Designing a minibinder against a Kitasatospora SsgA family protein

The target is an SsgA family sporulation/cell division regulator from Kitasatospora.

Target sequence: MTPEDPSGVPPQRSGAATCALRLELRAVILPGLSVPVAARLRYVRAEPYAVYLDTHVDMHAPITWVFARELLATGLHQWAGLGDVSVHPGTDGEADTVYICLGYEDEGVVLRAPAHEVRDFLRQTECLVPLGLEGEHLDLDALARRLLGPSSPDPGTPDPGTPGP

Starting binder sequence: GRRRRRRREEAVAKLFLFLFFLFKYLKRQIREVEKEIEEIEEEGDDDEEEYEELVEELEVLIGLAEYVKQMMKNLMKDNPTLPYLIRRFRR

Modelled complex:
């Protein structure tokens, strides 16, 4: 309910404004058979291009997936994706359905979500940062700290772990 | 090439862990349904429809758990370095 940044004069963190939505997904295992998965969508102003999907939030260590907000927005209307995440709407007879596909190539899991909840989440994110205006809200200093921090992805290690050749 | 392989390795590790938690959820549900069945059998409850629904639910849950287990086995078979990938991902 803070109308703006509560610290006003010196902004403490550009990511202080956030939104989140808890939702129940259905992991589609077989035709007509699915398993509920407690989940949460998250968005922070400091990372205006990304959304976070936490799966198994009722478990000790939820599994977090990070992907482009635009992928989710486009996926409500048509197939969108690349690599390990894709999103597409349901087909004929599947009202209020959007599919989030996690994994790679032939090995993955398909999560079914209520489209109205995903849409509501996206509308909440647009109250923070309108789609298409992400560049005006990007905090490069905060991003640099995350990239160069000790617990962030290693910016000095282009090939983590096991190099290809 | 290397960016594709690193993202693929991360995705495989995340997928395996996701399936593992799904399997744990299913095992918990199985135990809960088994407990309900045992309570009915001990009390001699006359609600035969409830008993039959619980047995059917149990059968479905067991099948799903076995299917998820097989998905995990296939992922390990296709990705022999998976244990090392999981440790790297969980950091």
């Amino acid at each position: 309910m803070t109308p703006e940044d509560p610290s006003g004069v010196p902004p403490q963190r550009s990511g202080a404004a956030t939104c989140a939505l808890r939702l129940e997904l259905r992991a589609v295992i077989l035709p007509g058979l699915s398993v509920p998965v407690a989940a949460r969508l998250r968005y922070v102003r400091a990372e205006p291009y990304a959304v976070y999907l936490d799966t198994h939030v009722d478990m000790h260590a939820p599994i977090t997936w990070v992907f482009a907000r635009e992928l989710l927005a486009t996926g409500l209307h048509q197939w969108a994706g690349l690599g390990d995440v894709s999103v597409h709407p349901g087909t004929d007879g599947e009202a209020d359905t959007v599919y989030i596909c996690l994994g790679y190539e032939d090995e993955g899991v398909v999560l079914r979500a209520p489209a109205h909840e995903v849409r509501d989440f996206l509308r909440q994110t647009e109250c923070l940062v309108p789609l298409g205006l992400e560049g005006e809200h990007l905090d490069l200093d905060a991003l640099a700290r995350r990239l160069l921090g000790p617990s962030s992805p290693d910016p000095g290690t282009p090939d983590p772990g096991t190099p290809g050749p | 090439g290397r960016r594709r392989r690193r993202r693929r390795e991360e995705a495989v590790a995340k997928l395996f862990l996701f399936l593992f938690f799904l399997f744990k959820y299913l095992k918990r549900q199985i135990r809960e349904v088994e407990k309900e069945i045992e309570e009915i059998e001990e009390e001699g409850d006359d609600d035969e429809e409830e008993y039959e629904e619980l047995v059917e639910e149990l059968e479905v849950l067991i099948g799903l758990a076995e299917y998820v287990k097989q998905m995990m086995k296939n992922l390990m078979k296709d990705n022999p370095t998976l244990p090392y990938l999981i440790r790297r991902f969980r950091r």

Every structure and outcome here is a computed prediction, and none comes from an assay.

1. Q: What happens with binder Leu22 to Ser, Leu75 to Ile and Asp78 to Glu? Leu22, in helix 1, rests against target Ala27, Val35 and His56. In helix 2, Leu75 touches target Glu107, and Asp78 sits near that like charge. A: The calculation strongly disfavors this variant, so the starting design remains the current lead. No reliable placement on the target emerges. Putting a small polar serine against a largely nonpolar patch is a plausible cause, though the three replacements cannot be separated.

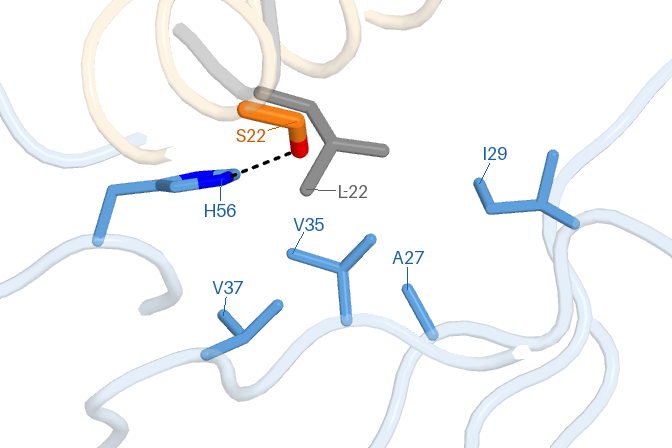
Binder Leu22 to Ser near target Ala27, Val35 and His56, with the old side chain gray, the new one orange and target residues blue. Here and below, any dashes link polar atoms that lie close in one sampled model; the discussion ignores those that don't recur across predictions.

2. Q: How does binder Ala11 to Phe fare? This helix 1 alanine only grazes target Trp65 and Asp84. A: It is favored by the calculation and becomes the current lead. Phe11 lies against both residues and reaches target Leu102 and Gly103. The ring probably fills space that a methyl group leaves open, burying more nonpolar surface.

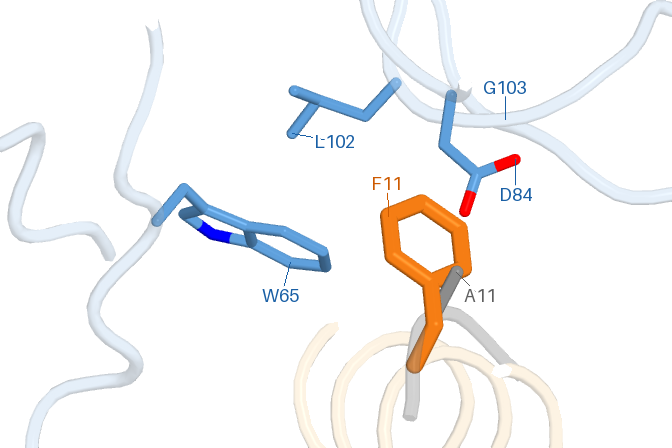
Binder Ala11 to Phe with target Trp65, Asp84, Leu102 and Gly103.

3. Q: What about binder Phe21 to Gln with Asp78 to Asn? Phe21, in helix 1, contacts target His56, Met59 and Ile63, while Asp78 lies near target Glu107. A: The pair is favored, and both replacements carry forward. Gln21 meets target His56 and Ala61, hydrogen bonding to the latter's backbone, and Asn78 hydrogen bonds to Glu107. Binder Arg28 picks up target Met59. The benefit may come from a polar partner for the target loop, from relieving repulsion between two acids, or from both.

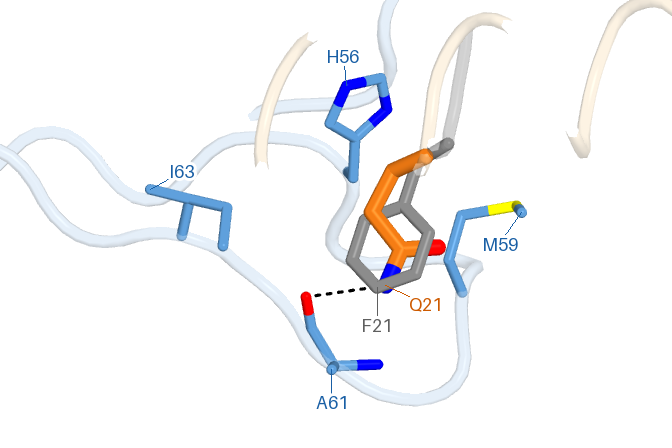
Binder Phe21 to Gln beside target His56, Met59, Ala61 and Ile63.

4. Q: What follows from binder Phe11 to Tyr, Leu15 to Glu and Phe18 to Ala? All three sit in helix 1 and touch target Trp65. Leu15 also meets target Gly108 and Val109, and Phe18 nestles among target Val37, Thr55, His56, Val109 and Leu111. A: This variant is heavily disfavored and is dropped. The binder sits differently, and none of the three new residues keeps a steady contact. Removing a large ring and bringing a charge to a hydrophobic surface likely dismantles the center of the interface.

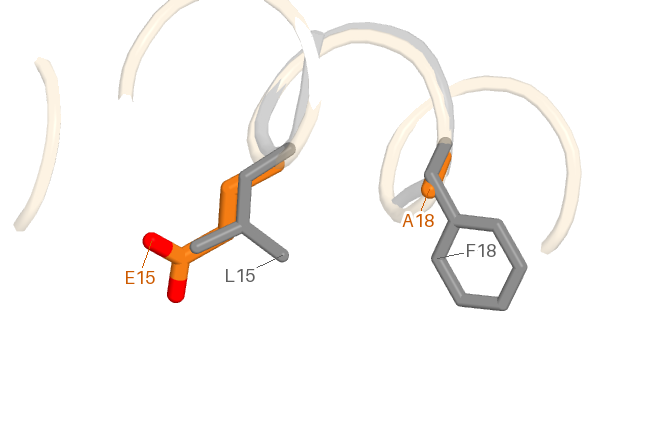
Binder Phe18 to Ala and Leu15 to Glu, with the earlier binder laid onto the variant's pose.

5. Q: How do binder Phe20 to Glu, Met71 to Lys and Arg91 to Gln compare with the current lead? Met71, in helix 2, brushes target Gly108, while Phe20 in helix 1 and Arg91 at the chain's end have no lasting target contact. A: The calculation favors the trio, and all are kept. Lys71 hydrogen bonds to the backbone of target Asp106 and Gly108, while Glu20 and Gln91 find no steady partner. An amine plausibly suits this acidic loop and its carbonyls, but lysine's share of the gain is not isolated. Elsewhere, binder Phe11 gains target Val85, and binder Gln21 loses its hydrogen bond.

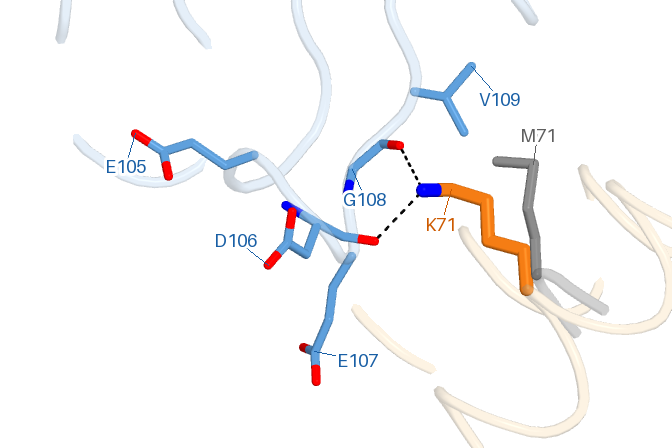
Binder Met71 to Lys alongside target Glu105 through Val109.

6. Q: What is the effect of binder Leu19 to Tyr, Leu64 to Met and Tyr67 to Thr? Leu19, in helix 1, touches target Val109. In helix 2, Leu64 covers target Ile29 and Leu33, and Tyr67 covers target Ile29 and Leu30. A: The calculation is about indifferent, and the current lead stays. Tyr19 hydrogen bonds to the target backbone from Glu107 to Val109, Met64 keeps leucine's partners, and Thr67 retains only Ile29. Gains and losses may cancel, or each may matter little.

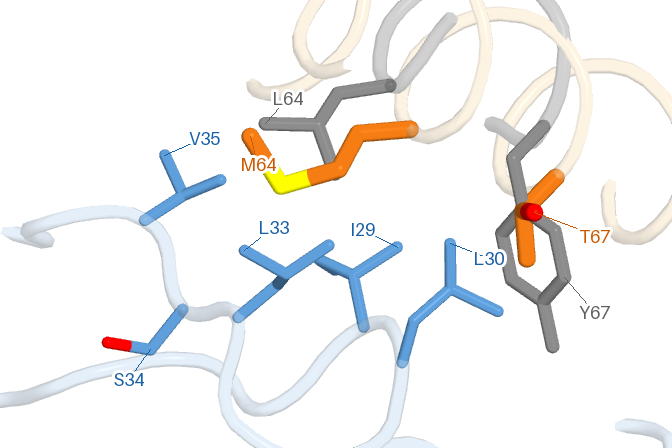
Binder Leu64 to Met and Tyr67 to Thr near target Ile29, Leu30 and Leu33.

7. Q: What does binder Leu19 to Tyr do alone, where leucine leans on target Val109? A: It comes out roughly level and is not adopted. Tyr19 keeps that contact and hydrogen bonds to the backbone of target Gly108, while binder Lys71 loses its bond there. One bond may simply substitute for the other.

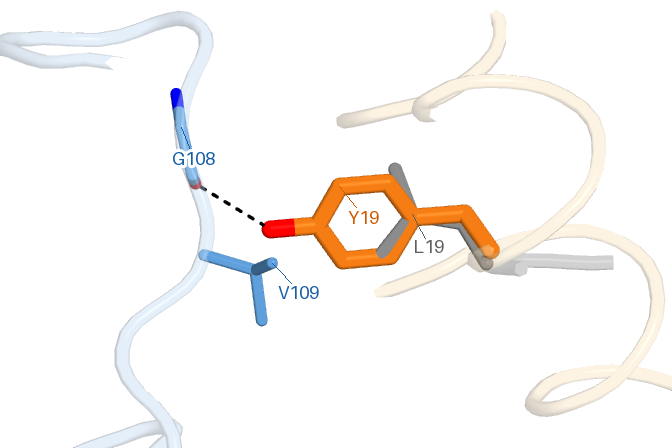
Binder Leu19 to Tyr with target Gly108 and Val109.

8. Q: And binder Leu15 to Val, where leucine contacts target Trp65, Leu102 and Val109? A: Valine is favored, giving a new current lead. Val15 touches target Trp65 and Gly108, and binder Phe18 now reaches target Ala27. Hydrogen bonds from binder Lys71 to target Asp106 and from binder Asn78 to target Glu107 disappear. A smaller side chain that is still nonpolar may let the helix settle more comfortably, although the contacts alone do not establish this.

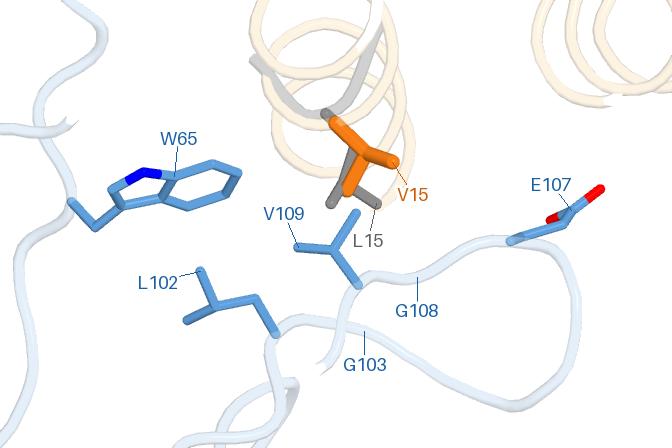
Binder Leu15 to Val among target Trp65, Leu102, Gly108 and Val109.

9. Q: How does binder Val15 to Asn with Leu64 to Met turn out? Val15 lies against target Trp65 and Gly108, and Leu64 against target Ile29 and Leu33. A: The pair is disfavored by a wide margin and set aside. Asn15 hydrogen bonds to the backbone of target Leu102 and Glu107 but leaves Trp65, while Met64 adds target Val35. The new bonds may not repay the cost of stripping water from an amide and losing a nonpolar contact.

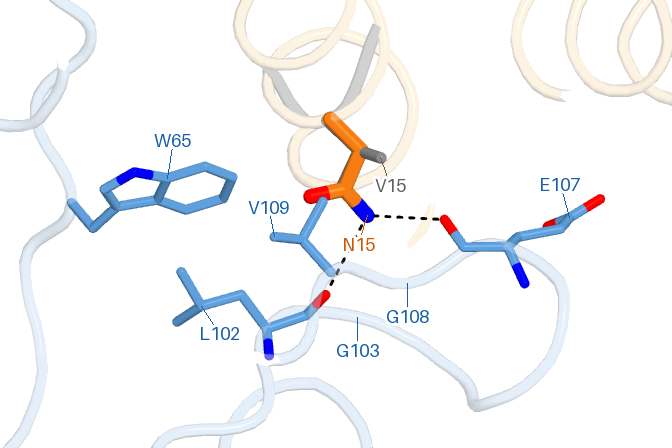
Binder Val15 to Asn near target Trp65, Leu102 and Glu107.

10. Q: What if binder Val15 to Asn and Leu64 to Met come with Asn79 to Tyr? The first two start from the same contacts as before, and Asn79, in a binder loop, hydrogen bonds to target Glu107. A: The calculation strongly disfavors this combination too, leaving the current lead in place. Tyr79 both bonds to and rests on Glu107, and Met64 again reaches target Val35. Asn15 again exchanges target Trp65 for backbone hydrogen bonds, which suggests the same penalty.

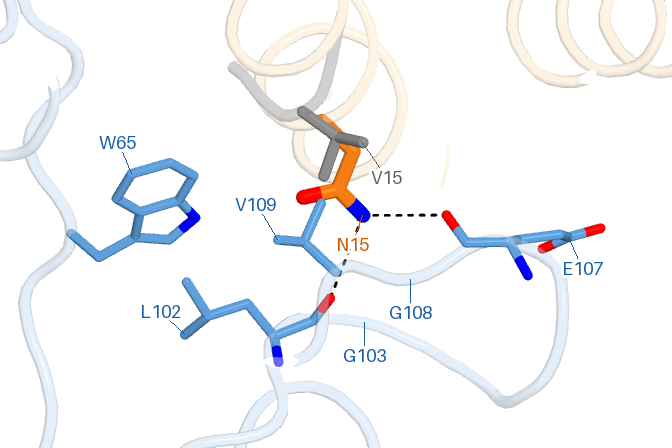
Binder Val15 to Asn with target Trp65, Leu102, Glu107 and Val109.

11. Q: What comes of binder Leu19 to Pro, Lys24 to Ile and Arg28 to Glu, all in helix 1? Leu19 contacts target Val109, Lys24 skims target Met59, and Arg28 lightly meets target Asp58 and Met59. A: The variant is sharply disfavored and discarded. The prediction settles on no dependable arrangement. Proline lacks the backbone amide hydrogen a helix needs and may distort this one, while Glu28 could repel target Asp58. Neither effect is tested separately.

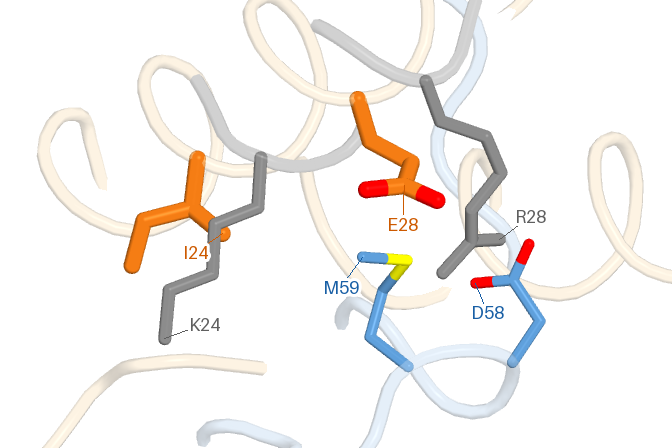
Binder Lys24 to Ile and Arg28 to Glu near target Asp58 and Met59, with the variant laid onto the earlier design's pose.

12. Q: How about binder Leu22 to Phe with Leu75 to Gln? Leu22 sits against target Ala27, Val35 and His56, and Leu75 against target Glu107. A: These replacements are strongly disfavored, and neither is kept. Phe22 trades Ala27 for target Ile29, and Gln75 bonds to the backbone of Glu107. Binder Phe18, Tyr25 and Leu26 lose target Ala27, Pro36 and Val35, respectively. The bulkier ring may push its neighbors off the target strands, though Gln75 could also contribute.

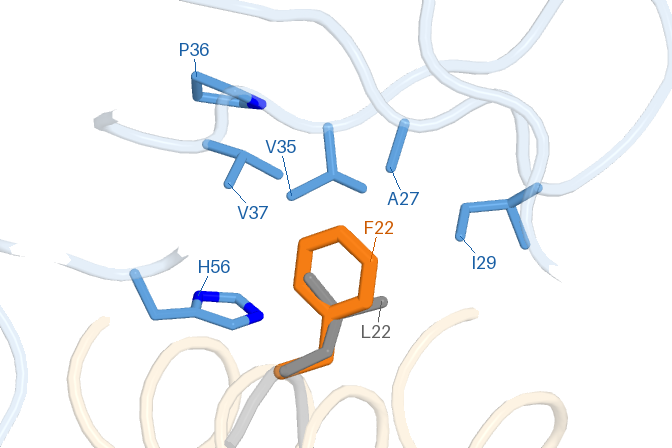
Binder Leu22 to Phe among target Ala27, Ile29, Val35, Pro36 and His56.

13. Q: With Val15 now in the binder, how does Leu19 to Tyr fare? The leucine still touches target Val109. A: The calculation shows no real preference, so leucine stays. Tyr19 again bonds to the backbone of target Gly108 as binder Lys71 lets go of it, consistent with an even exchange.

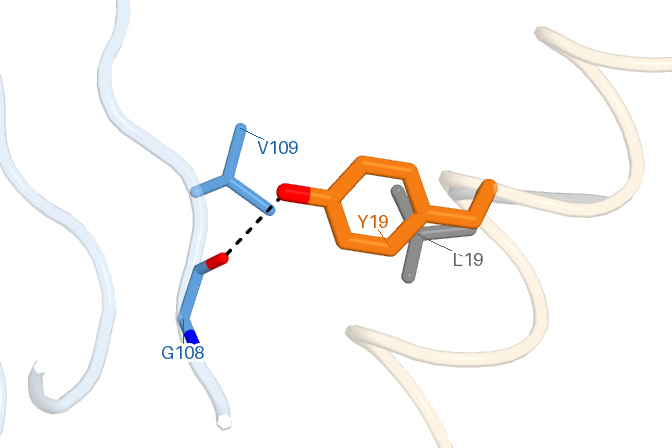
Binder Leu19 to Tyr beside target Gly108 and Val109.

14. Q: What results from binder Leu17 to Val, at a helix 1 position resting on target Ile63? A: It is disfavored by the calculation, and the current lead stands. Val17 still touches Ile63, so the contacts do not explain the difference. Valine's shorter reach or lower tendency to form helices might.

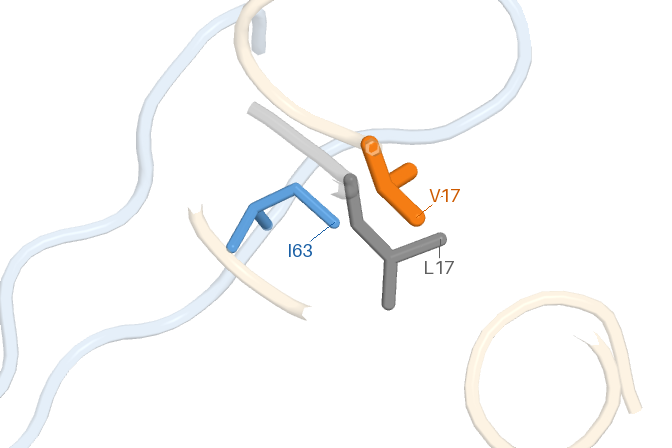
Binder Leu17 to Val next to target Ile63.

15. Q: What does binder Leu64 to Met do by itself, where leucine covers target Ile29 and Leu33? A: It is neither favored nor disfavored, and is not carried forward. Met64 keeps both partners and adds target Val35, so this patch seems to accept either nonpolar chain. That points to binder Asn15 as the main liability in variants 9 and 10.

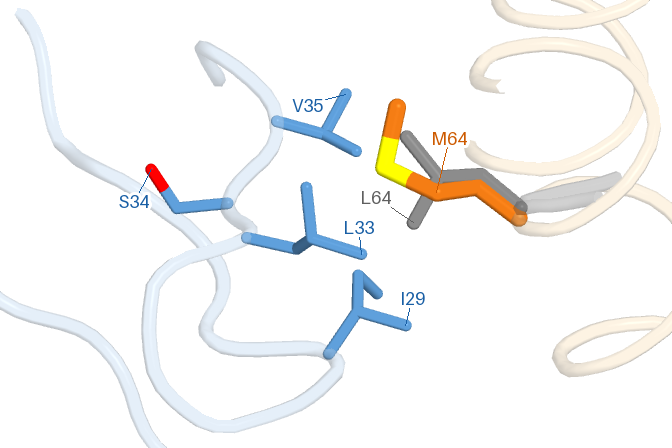
Binder Leu64 to Met with target Ile29, Leu33, Ser34 and Val35.

16. Q: What happens with binder Phe11 to Tyr, Phe18 to Tyr and Gln21 to Tyr? Both phenylalanines touch target Trp65, with Phe11 extending to target Gly103 and Phe18 to target Ala27 and Leu111. Gln21 meets target His56 and Ala61. A: The calculation heavily disfavors the set, and it is dropped. Tyr11 loses Gly103, and Tyr18 loses Ala27 and a backbone hydrogen bond with His56. Tyr21 adds target Met59 and Ile63 and bonds to the backbone of Ala61. A hydroxyl may fit poorly in the hydrophobic pocket around position 18, but no single replacement can be blamed.

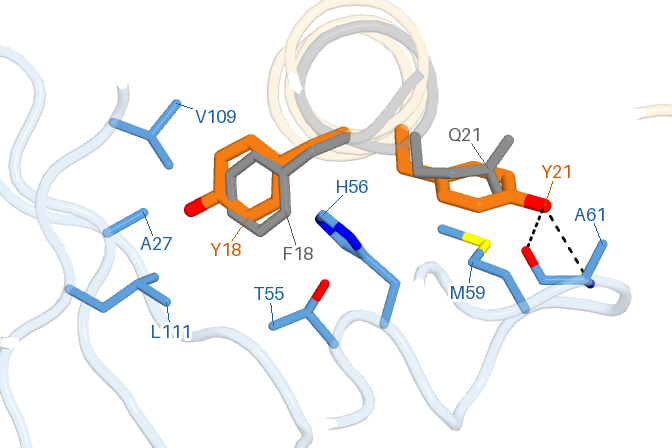
Binder Phe18 to Tyr and Gln21 to Tyr near target Ala27, His56, Met59, Ala61 and Leu111.

The best design overall is variant 8, which the calculation strongly favors over the start, with a confidently predicted interface. It carries Ala11 to Phe, Leu15 to Val, Phe20 to Glu, Phe21 to Gln, Met71 to Lys, Asp78 to Asn and Arg91 to Gln.

Final binder sequence: GRRRRRRREEFVAKVFLFLEQLFKYLKRQIREVEKEIEEIEEEGDDDEEEYEELVEELEVLIGLAEYVKQKMKNLMKNNPTLPYLIRRFRQ

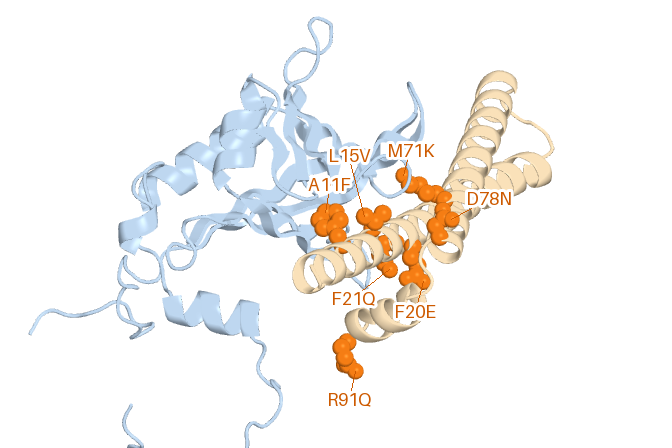
The whole final complex, with the target pale blue, the binder pale orange and side chains that differ from the start as orange spheres.

The predictions favor a binder whose first helix offers a closely fitted hydrophobic face. Phenylalanines at 11 and 18 and a compact valine at 15 gather around target Trp65, joined by binder Lys14. Leucine is preferred over valine at 17, against target Ile63, while binder Leu22, Tyr25 and Leu26 cover target Val35. On helix 2, leucine or methionine at 64 suits target Ile29 and Leu33.

Along the target's loops, the favored designs carry polar binder residues: Gln21 near target His56 and Ala61, and Lys71 and an uncharged Asn78 toward the acidic loop around target Glu107, although each arrives alongside other replacements. The predictions argue against a polar residue at binder position 15 and, from combined replacements only, against alanine or tyrosine at 18, serine or phenylalanine at 22, and proline within helix 1. Extra hydrogen bonds do not by themselves improve predicted binding, especially when they displace an existing bond or a nonpolar contact.